Mutating a minibinder against 4-oxalocrotonate tautomerase

The target is 4-oxalocrotonate tautomerase from an unclassified Methylobacterium.

Target sequence: MPLIRIDLNRTAPLDRARIVGDVVYAALRAVASVFENDKFQIVTRHGAGEIVAPEAGYLGVTYTDDLVIIQITWNAGRSVAVKRALYRQIADGIAARTGIRRTDVFINLVEVAKENWSFGNGEMQYASA

Starting binder sequence: HRSLAEVEASFRRQAAQTLRYIRKQFPPVVRLFRRVVREALRKGLYREGEKFLASLRGELESGPKATPAKIRELQRRLRRFERRLDELERARR

Predicted starting complex, target first:
Amino acid sequence: MPLIRIDLNRTAPLDRARIVGDVVYAALRAVASVFENDKFQIVTRHGAGEIVAPEAGYLGVTYTDDLVIIQITWNAGRSVAVKRALYRQIADGIAARTGIRRTDVFINLVEVAKENWSFGNGEMQYASA
Amino acid sequence: HRSLAEVEASFRRQAAQTLRYIRKQFPPVVRLFRRVVREALRKGLYREGEKFLASLRGELESGPKATPAKIRELQRRLRRFERRLDELERARR
Repeated sequence: MPLIRIDLNRTAPLDRARIVGDVVYAALRAVASVFENDKFQIVTRHGAGEIVAPEAGYLGVTYTDDLVIIQITWNAGRSVAVKRALYRQIADGIAARTGIRRTDVFINLVEVAKENWSFGNGEMQYASA
Repeated sequence: HRSLAEVEASFRRQAAQTLRYIRKQFPPVVRLFRRVVREALRKGLYREGEKFLASLRGELESGPKATPAKIRELQRRLRRFERRLDELERARR
């Protein structure tokens, strides 16, 4: 199960966050062997000054007010090839469906062990017993 | 506090979801998985079955590539749980 955070500016069209969330879920299903209906997403639409990125860009990437920051937390064990395909499918899918630049799609992938999840009740459902 | 019927329904839903995943990602595991689920249902061990499916899902998601080593690990987990079901059934007598 991947946990997704989606951070974007409130100036974005109201349906952009939903489209981003749908693209991310579809990409995870297509290339990362994610279970059907495993969709946990937190969407935050930020006011002015609440998303900060370097004005000159970073490592040859430049950003606009359309910047979308996507954090994906999931269990470790996928290959570099799977991660590369995932980033490409997300960026391409968001650009195709929203018209924003691929450079404005920022992805951070956080890998965790199965014991680092508690889905409720203070229990480790993946590492019980 | 969930009723026994609610726990059974939950186990059946999770088992069906897991079977669909295994059919797609780990075909060699399907027959053993179905056998173990059938045994848990026949024995009425629904809470233990739920806990097993949650733990198995953690393993399935921690390296989803169907290598021979991964298939063997999943089969070992399934056979271990099958033995546990037999133990629990006997303990109720």

All structures and binding changes described here are computed predictions, not measurements.

1. Following Q25F+A54G, the complex with the target is predicted to be about equally stable. In binder helix 1, Q25 hydrogen bonds to target S33 and rests against it; phenylalanine keeps only the packing. In helix 3, glycine removes the methyl group that A54 sets against target Q125. Neither lost contact appears essential, and the starting design remains the running best.

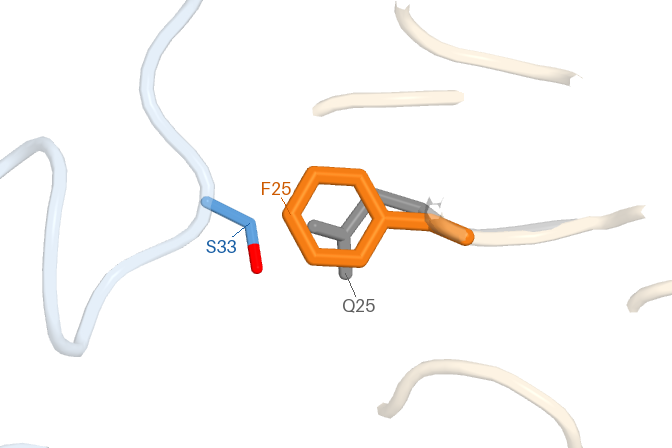
Q25F beside target S33, with the old side chain gray, the new one orange and target residues blue. Here and below, any dashes link polar atoms that lie close in one sampled model; the text counts only contacts that most of the models share.

2. E61D+P64L vs. the running best: roughly equivalent in predicted binding. Shortening the binder's helix 3 glutamate trades contacts with target F35 and Y126 for a hydrogen bond to N75, but leaves a negative charge near target D38. Leucine in the following loop loses proline's packing on target S33 and R78, and binder Q25 and R57 also lose some packing. Gains and losses may cancel, and neither mutation is kept.

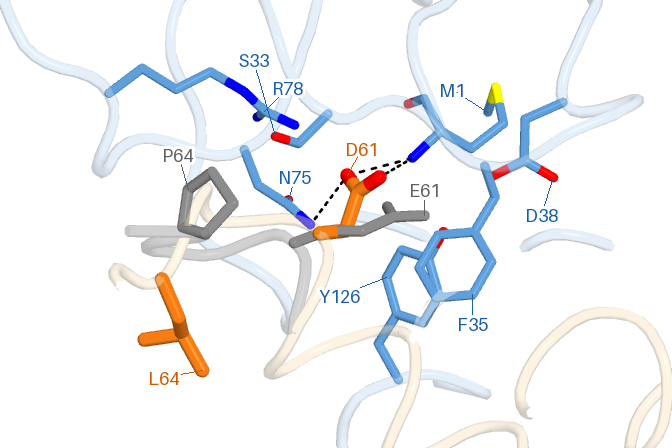
E61D+P64L with target M1, S33, F35, D38, N75, R78 and Y126.

3. Assuming the binder acquires Q17M+T18W+S62F+P64D, the complex is expected to be less stable. Binder Q17 and T18 in helix 1 only graze target F35, while loop residue S62 skims target N75 to G77 and P64 meets S33 and R78. The variant cannot be placed reliably, so its contacts are unknown. Added aromatic bulk or the loss of proline's rigidity could be responsible. The set is dropped.

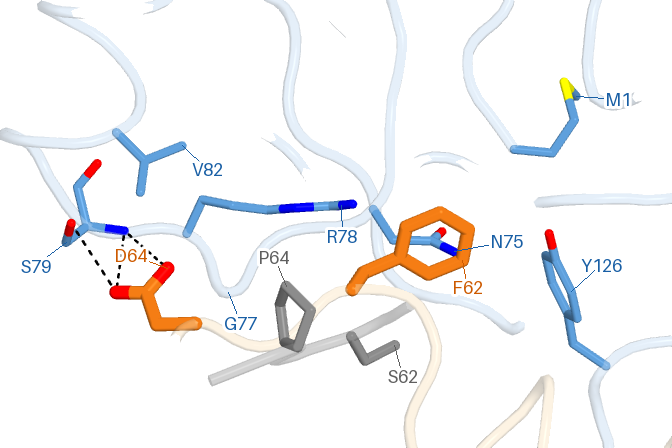
S62F+P64D among target residues including N75, G77 and R78.

4. Against the target, Q17E+R57M+L60F+S62Q makes for a far worse predicted binder. In helix 3, R57 forms a salt bridge with target D38 and lies against F35 and Y126, while binder L60 also touches target F35. Methionine cannot supply that positive charge, and glutamate at binder position 17 might repel target E36. Both explanations are tentative without a trustworthy bound structure, and the running best stands.

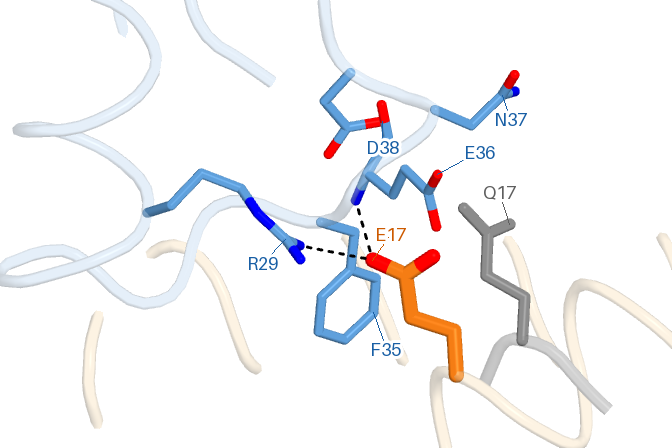
Q17E with target R29, F35, E36, N37 and D38.

5. The predicted effect of R57K+E61T on binding is positive. In helix 3, lysine preserves the salt bridge to target D38 and the packing on F35 and Y126. Threonine gives up hydrogen bonds to target M1 and Y126, gains one to N75, and keeps both the F35 contact and a backbone bond to R78. It also removes the negative charge beside target D38, which aspartate retained. Relief of that repulsion is a plausible cause, although neither mutation is tested alone. This variant becomes the running best.

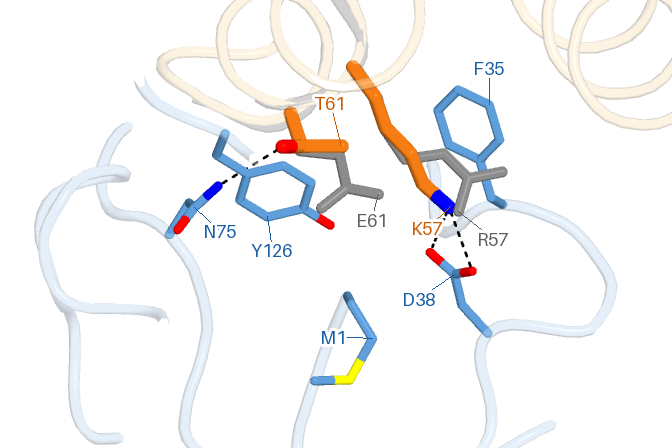
R57K+E61T with target M1, F35, D38, N75 and Y126.

6. Following G58A+L60V, the modelled complex is far less stable. Binder G58 in helix 3 lies just within reach of target N75, K114 and Y126, and binder L60 leans on target F35. No dependable arrangement emerges for the variant. Even a methyl group may crowd position 58, or the shorter valine may fail to reach the target's ring. Both mutations are discarded.

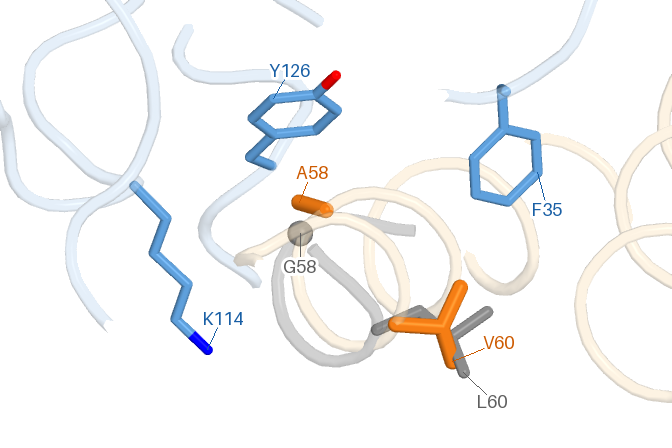
G58A+L60V laid onto the earlier design's pose, with target F35, K114 and Y126.

7. R20V+K57R+T61F vs. the running best: much weaker predicted binding. Valine cannot make the salt bridge from binder R20, in helix 1, to target E36. Phenylalanine replaces the small T61 side chain with a ring unable to hydrogen bond to target N75. The new binding geometry is uncertain, but these seem likelier causes than K57R, since arginine already pairs with target D38 in the starting design. None is retained.

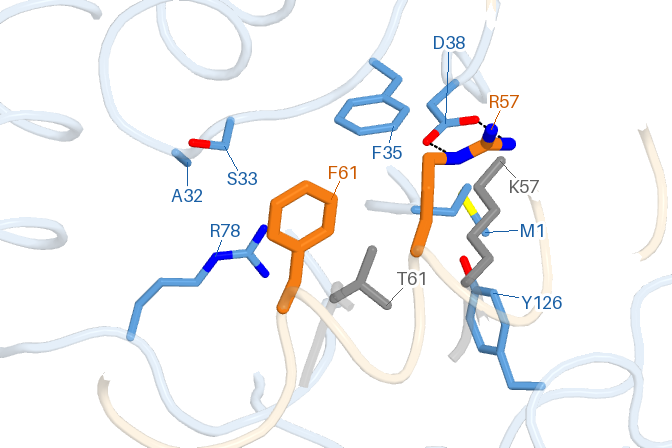
K57R+T61F among target residues including F35, D38, R78 and Y126.

8. Assuming the binder acquires R20K+K57L+S62K, the complex is predicted to be much less stable. Binder position 20 stays positive, but leucine removes the charge that K57 offers target D38. A lysine at loop position 62 could also repel target K114, which the serine lightly touches. These remain inferences because the variant finds no convincing position on the target, and it is set aside.

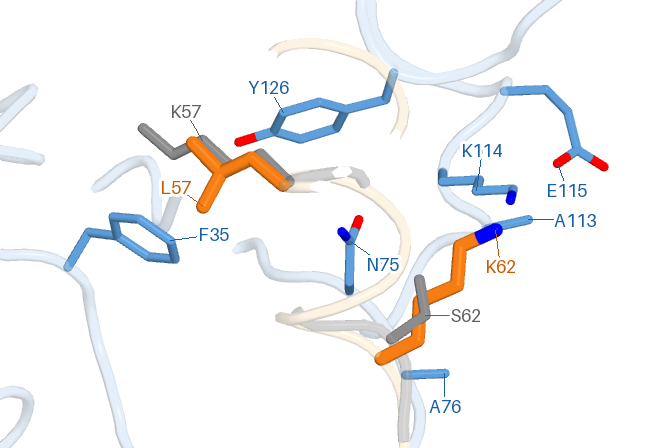
K57L+S62K laid onto the earlier design's pose, with target residues including F35, N75, K114 and Y126.

9. Against the target, R20P+P64E+R77Q is predicted to make a worse binder. Proline loses the salt bridge from binder R20 to target E36 and may distort helix 1. Loop position 64 only brushes target G77, both in the running best and as glutamate. In helix 4, R77Q removes a positive charge near target K114, but any benefit appears to be outweighed. The running best is unchanged.

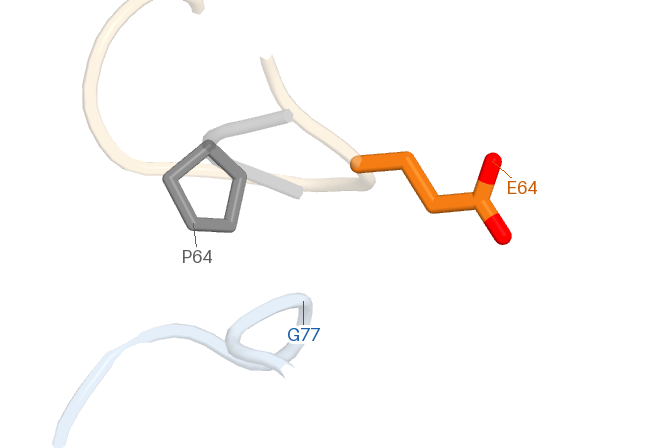
P64E near target G77, with the old binder laid onto the new pose.

10. The computed effect of Q17I+S55F+L60I+E73L on binding is positive. In helix 1, isoleucine turns glutamine's glancing contact into packing against target F35 and E36. In helix 3, I60 maintains the contact with target F35, while F55 loses serine's backbone hydrogen bond to target Q125 and only skims that region. L73 in helix 4 makes no lasting contact. Elsewhere, binder Q25 stops packing on target S33, and binder R77 no longer sits close to target K114. Better nonpolar coverage of target F35 may contribute, and all four mutations are carried forward.

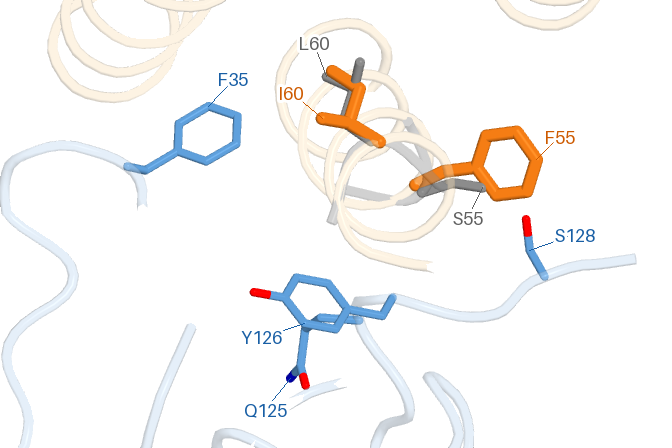
S55F+L60I with target F35, Q125, Y126 and S128.

11. Following K57L+I60Y+S62E, the complex is expected to be far less stable. Leucine again removes the binder's charged partner for target D38. Tyrosine needs more room than I60 occupies against target F35, and glutamate adds charge to the binder loop beside target N75 and A76. The modelled placement is too uncertain to separate these possibilities, and the variant is dropped.

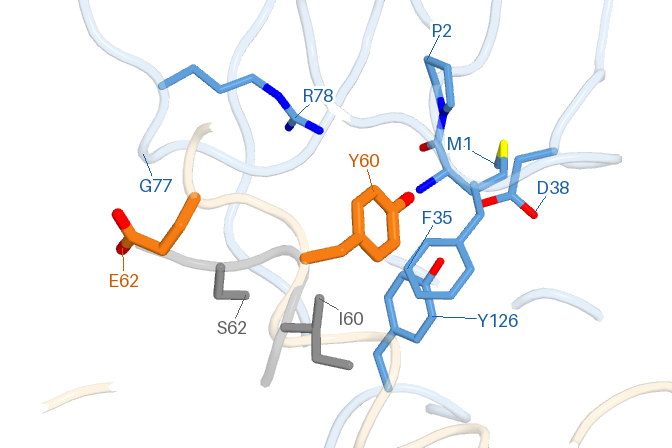
I60Y+S62E laid onto the earlier design's pose, with target residues including F35, D38, G77 and R78.

12. I17H+G58Y+I60W+S62Q vs. the running best: far weaker, as predicted here. Rings replace both binder isoleucines that meet target F35, as well as the glycine near target N75, K114 and Y126. The loop serine also grows. No reliable contacts can be assigned, but so much bulk could keep helix 3 from settling against the target. None of these mutations is kept.

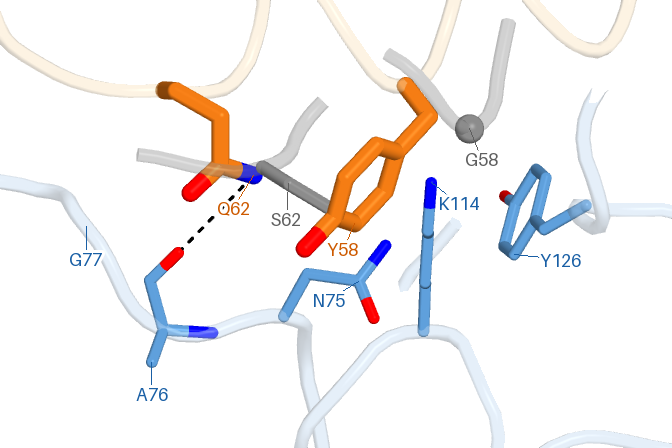
G58Y+S62Q with target N75, A76, G77, K114 and Y126.

13. Assuming the binder acquires Q25N+K65E+E87R, the complex is predicted to be more stable. The shorter N25 loses its hydrogen bond to target S33. In the binder loop, K65E gives up packing on that serine but removes a positive charge near target R78. Neither E65 nor R87, in helix 4, holds a steady contact. Meanwhile, binder P64 settles against target S33 and R78, and binder F55 gains a backbone hydrogen bond to target Q125. Reduced repulsion may let the loop seat better, though no mutation is isolated. All three join the running best.

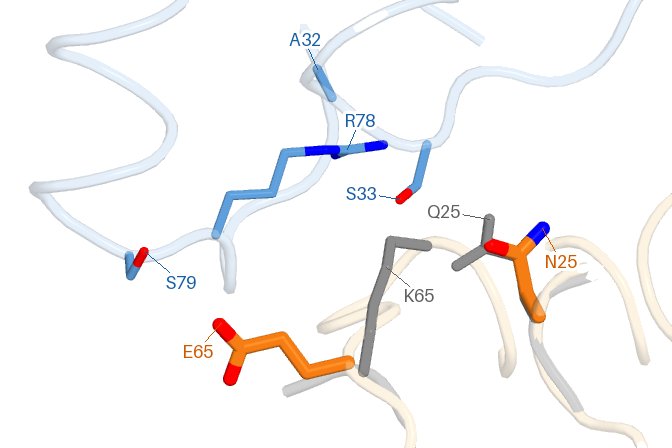
Q25N+K65E with target A32, S33, R78 and S79.

14. Against the target, Y21T+F55Y makes for a much worse predicted binder. Y21 in helix 1 packs against target S33 and F35 and hydrogen bonds to the S33 backbone; threonine retains only the F35 contact. Binder P64 also loses its packing, and new contacts from binder T18 and K24 apparently fail to compensate, with K24 both bonding to target R29 and approaching its like charge. At position 55, tyrosine still meets target A129 but loses the backbone bond to Q125. Either mutation could contribute, and both are discarded.

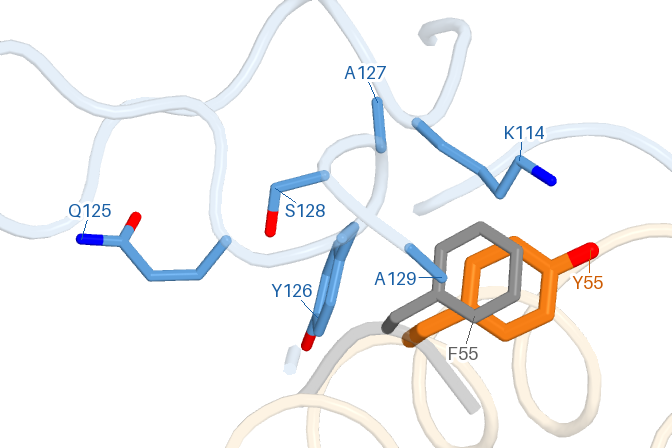
F55Y with target K114 and Q125 through A129.

15. The modelled effect of I17Q+E39A on binding is negative. Binder I17, which now packs only against target E36, reverts to a glutamine that contacts target F35 and hydrogen bonds to the E36 backbone. Position 39 in helix 2 has no stable target contact either way. The contacts do not explain the decline, and the pair is not kept.

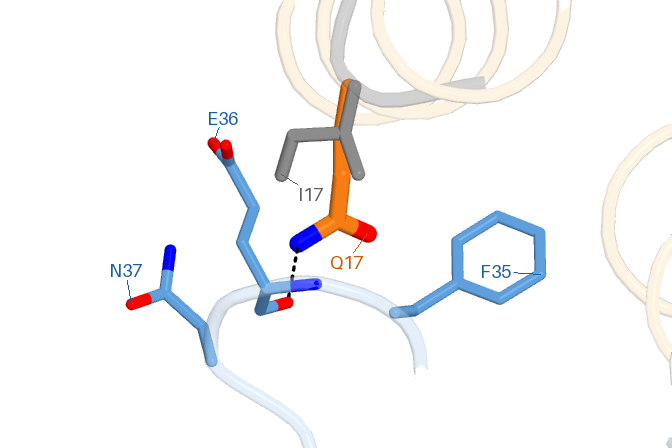
I17Q with target F35, E36 and N37.

16. Following R20Y+P64E, the predicted complex is far less stable. Tyrosine loses the salt bridge from helix 1 to target E36, and the loop glutamate merely grazes target G77 where proline rested on S33 and R78. Binder I17 and T61 also lose packing, although T61 and S62 gain hydrogen bonds to target R78 and N75, respectively. Removing two supports together probably loosens the interface, and the running best stays.

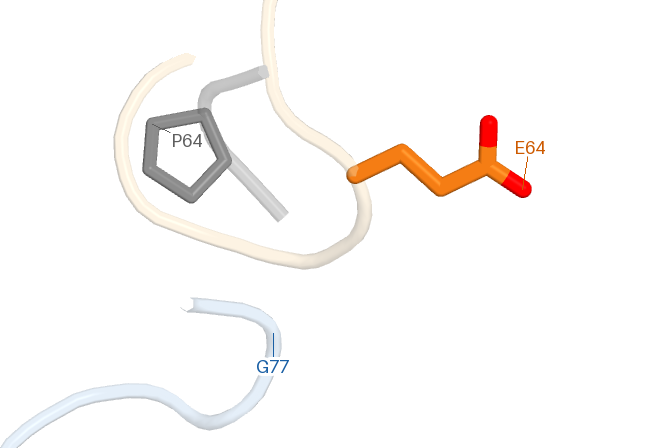
P64E beside target G77, with the old binder laid onto the new pose.

The overall best is variant 13, predicted to bind far better than the starting design and modelled with a confident interface. It carries Q17I+Q25N+S55F+R57K+L60I+E61T+K65E+E73L+E87R.

Final binder sequence: HRSLAEVEASFRRQAAITLRYIRKNFPPVVRLFRRVVREALRKGLYREGEKFLAFLKGEITSGPEATPAKIRLLQRRLRRFERRLDRLERARR

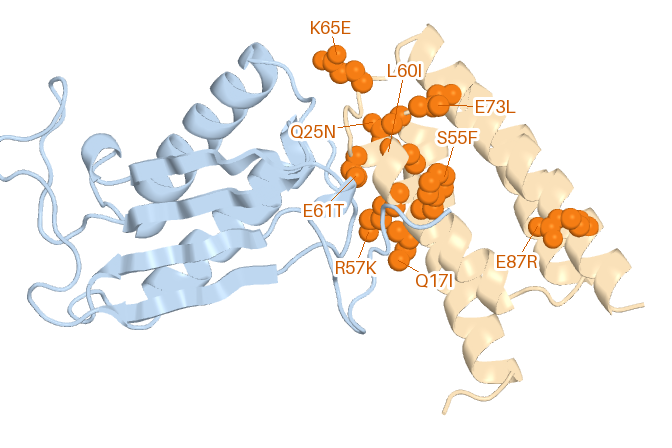
The whole final complex, with the target pale blue, the binder pale orange and side chains that differ from the start as orange spheres.

The predictions favor a binder that surrounds target F35 with closely fitting side chains: an aromatic Y21 that also bonds to the target S33 backbone, the long aliphatic stem of K57, isoleucine or leucine at 60, and a small, neutral T61 that bonds to target N75. Around this center, binder I17 rests on target E36, binder A54 and F55 meet the target's C-terminal loop, and binder G63 and P64 supply a backbone bond to target A76 and packing on S33 and R78.

They also favor complementary charges: positive side chains at binder positions 20 and 57 for target E36 and D38, with binder E59, never mutated here, paired to target K114. Improved variants shed like charges near target D38, R78 and K114. The changes to avoid are removing the salt bridges at 20 or 57, shrinking Y21, enlarging G58 or S62, and placing aromatic rings at 60 or 61. Each appears only alongside other mutations, so these are trends in predicted binding whose individual contributions remain uncertain.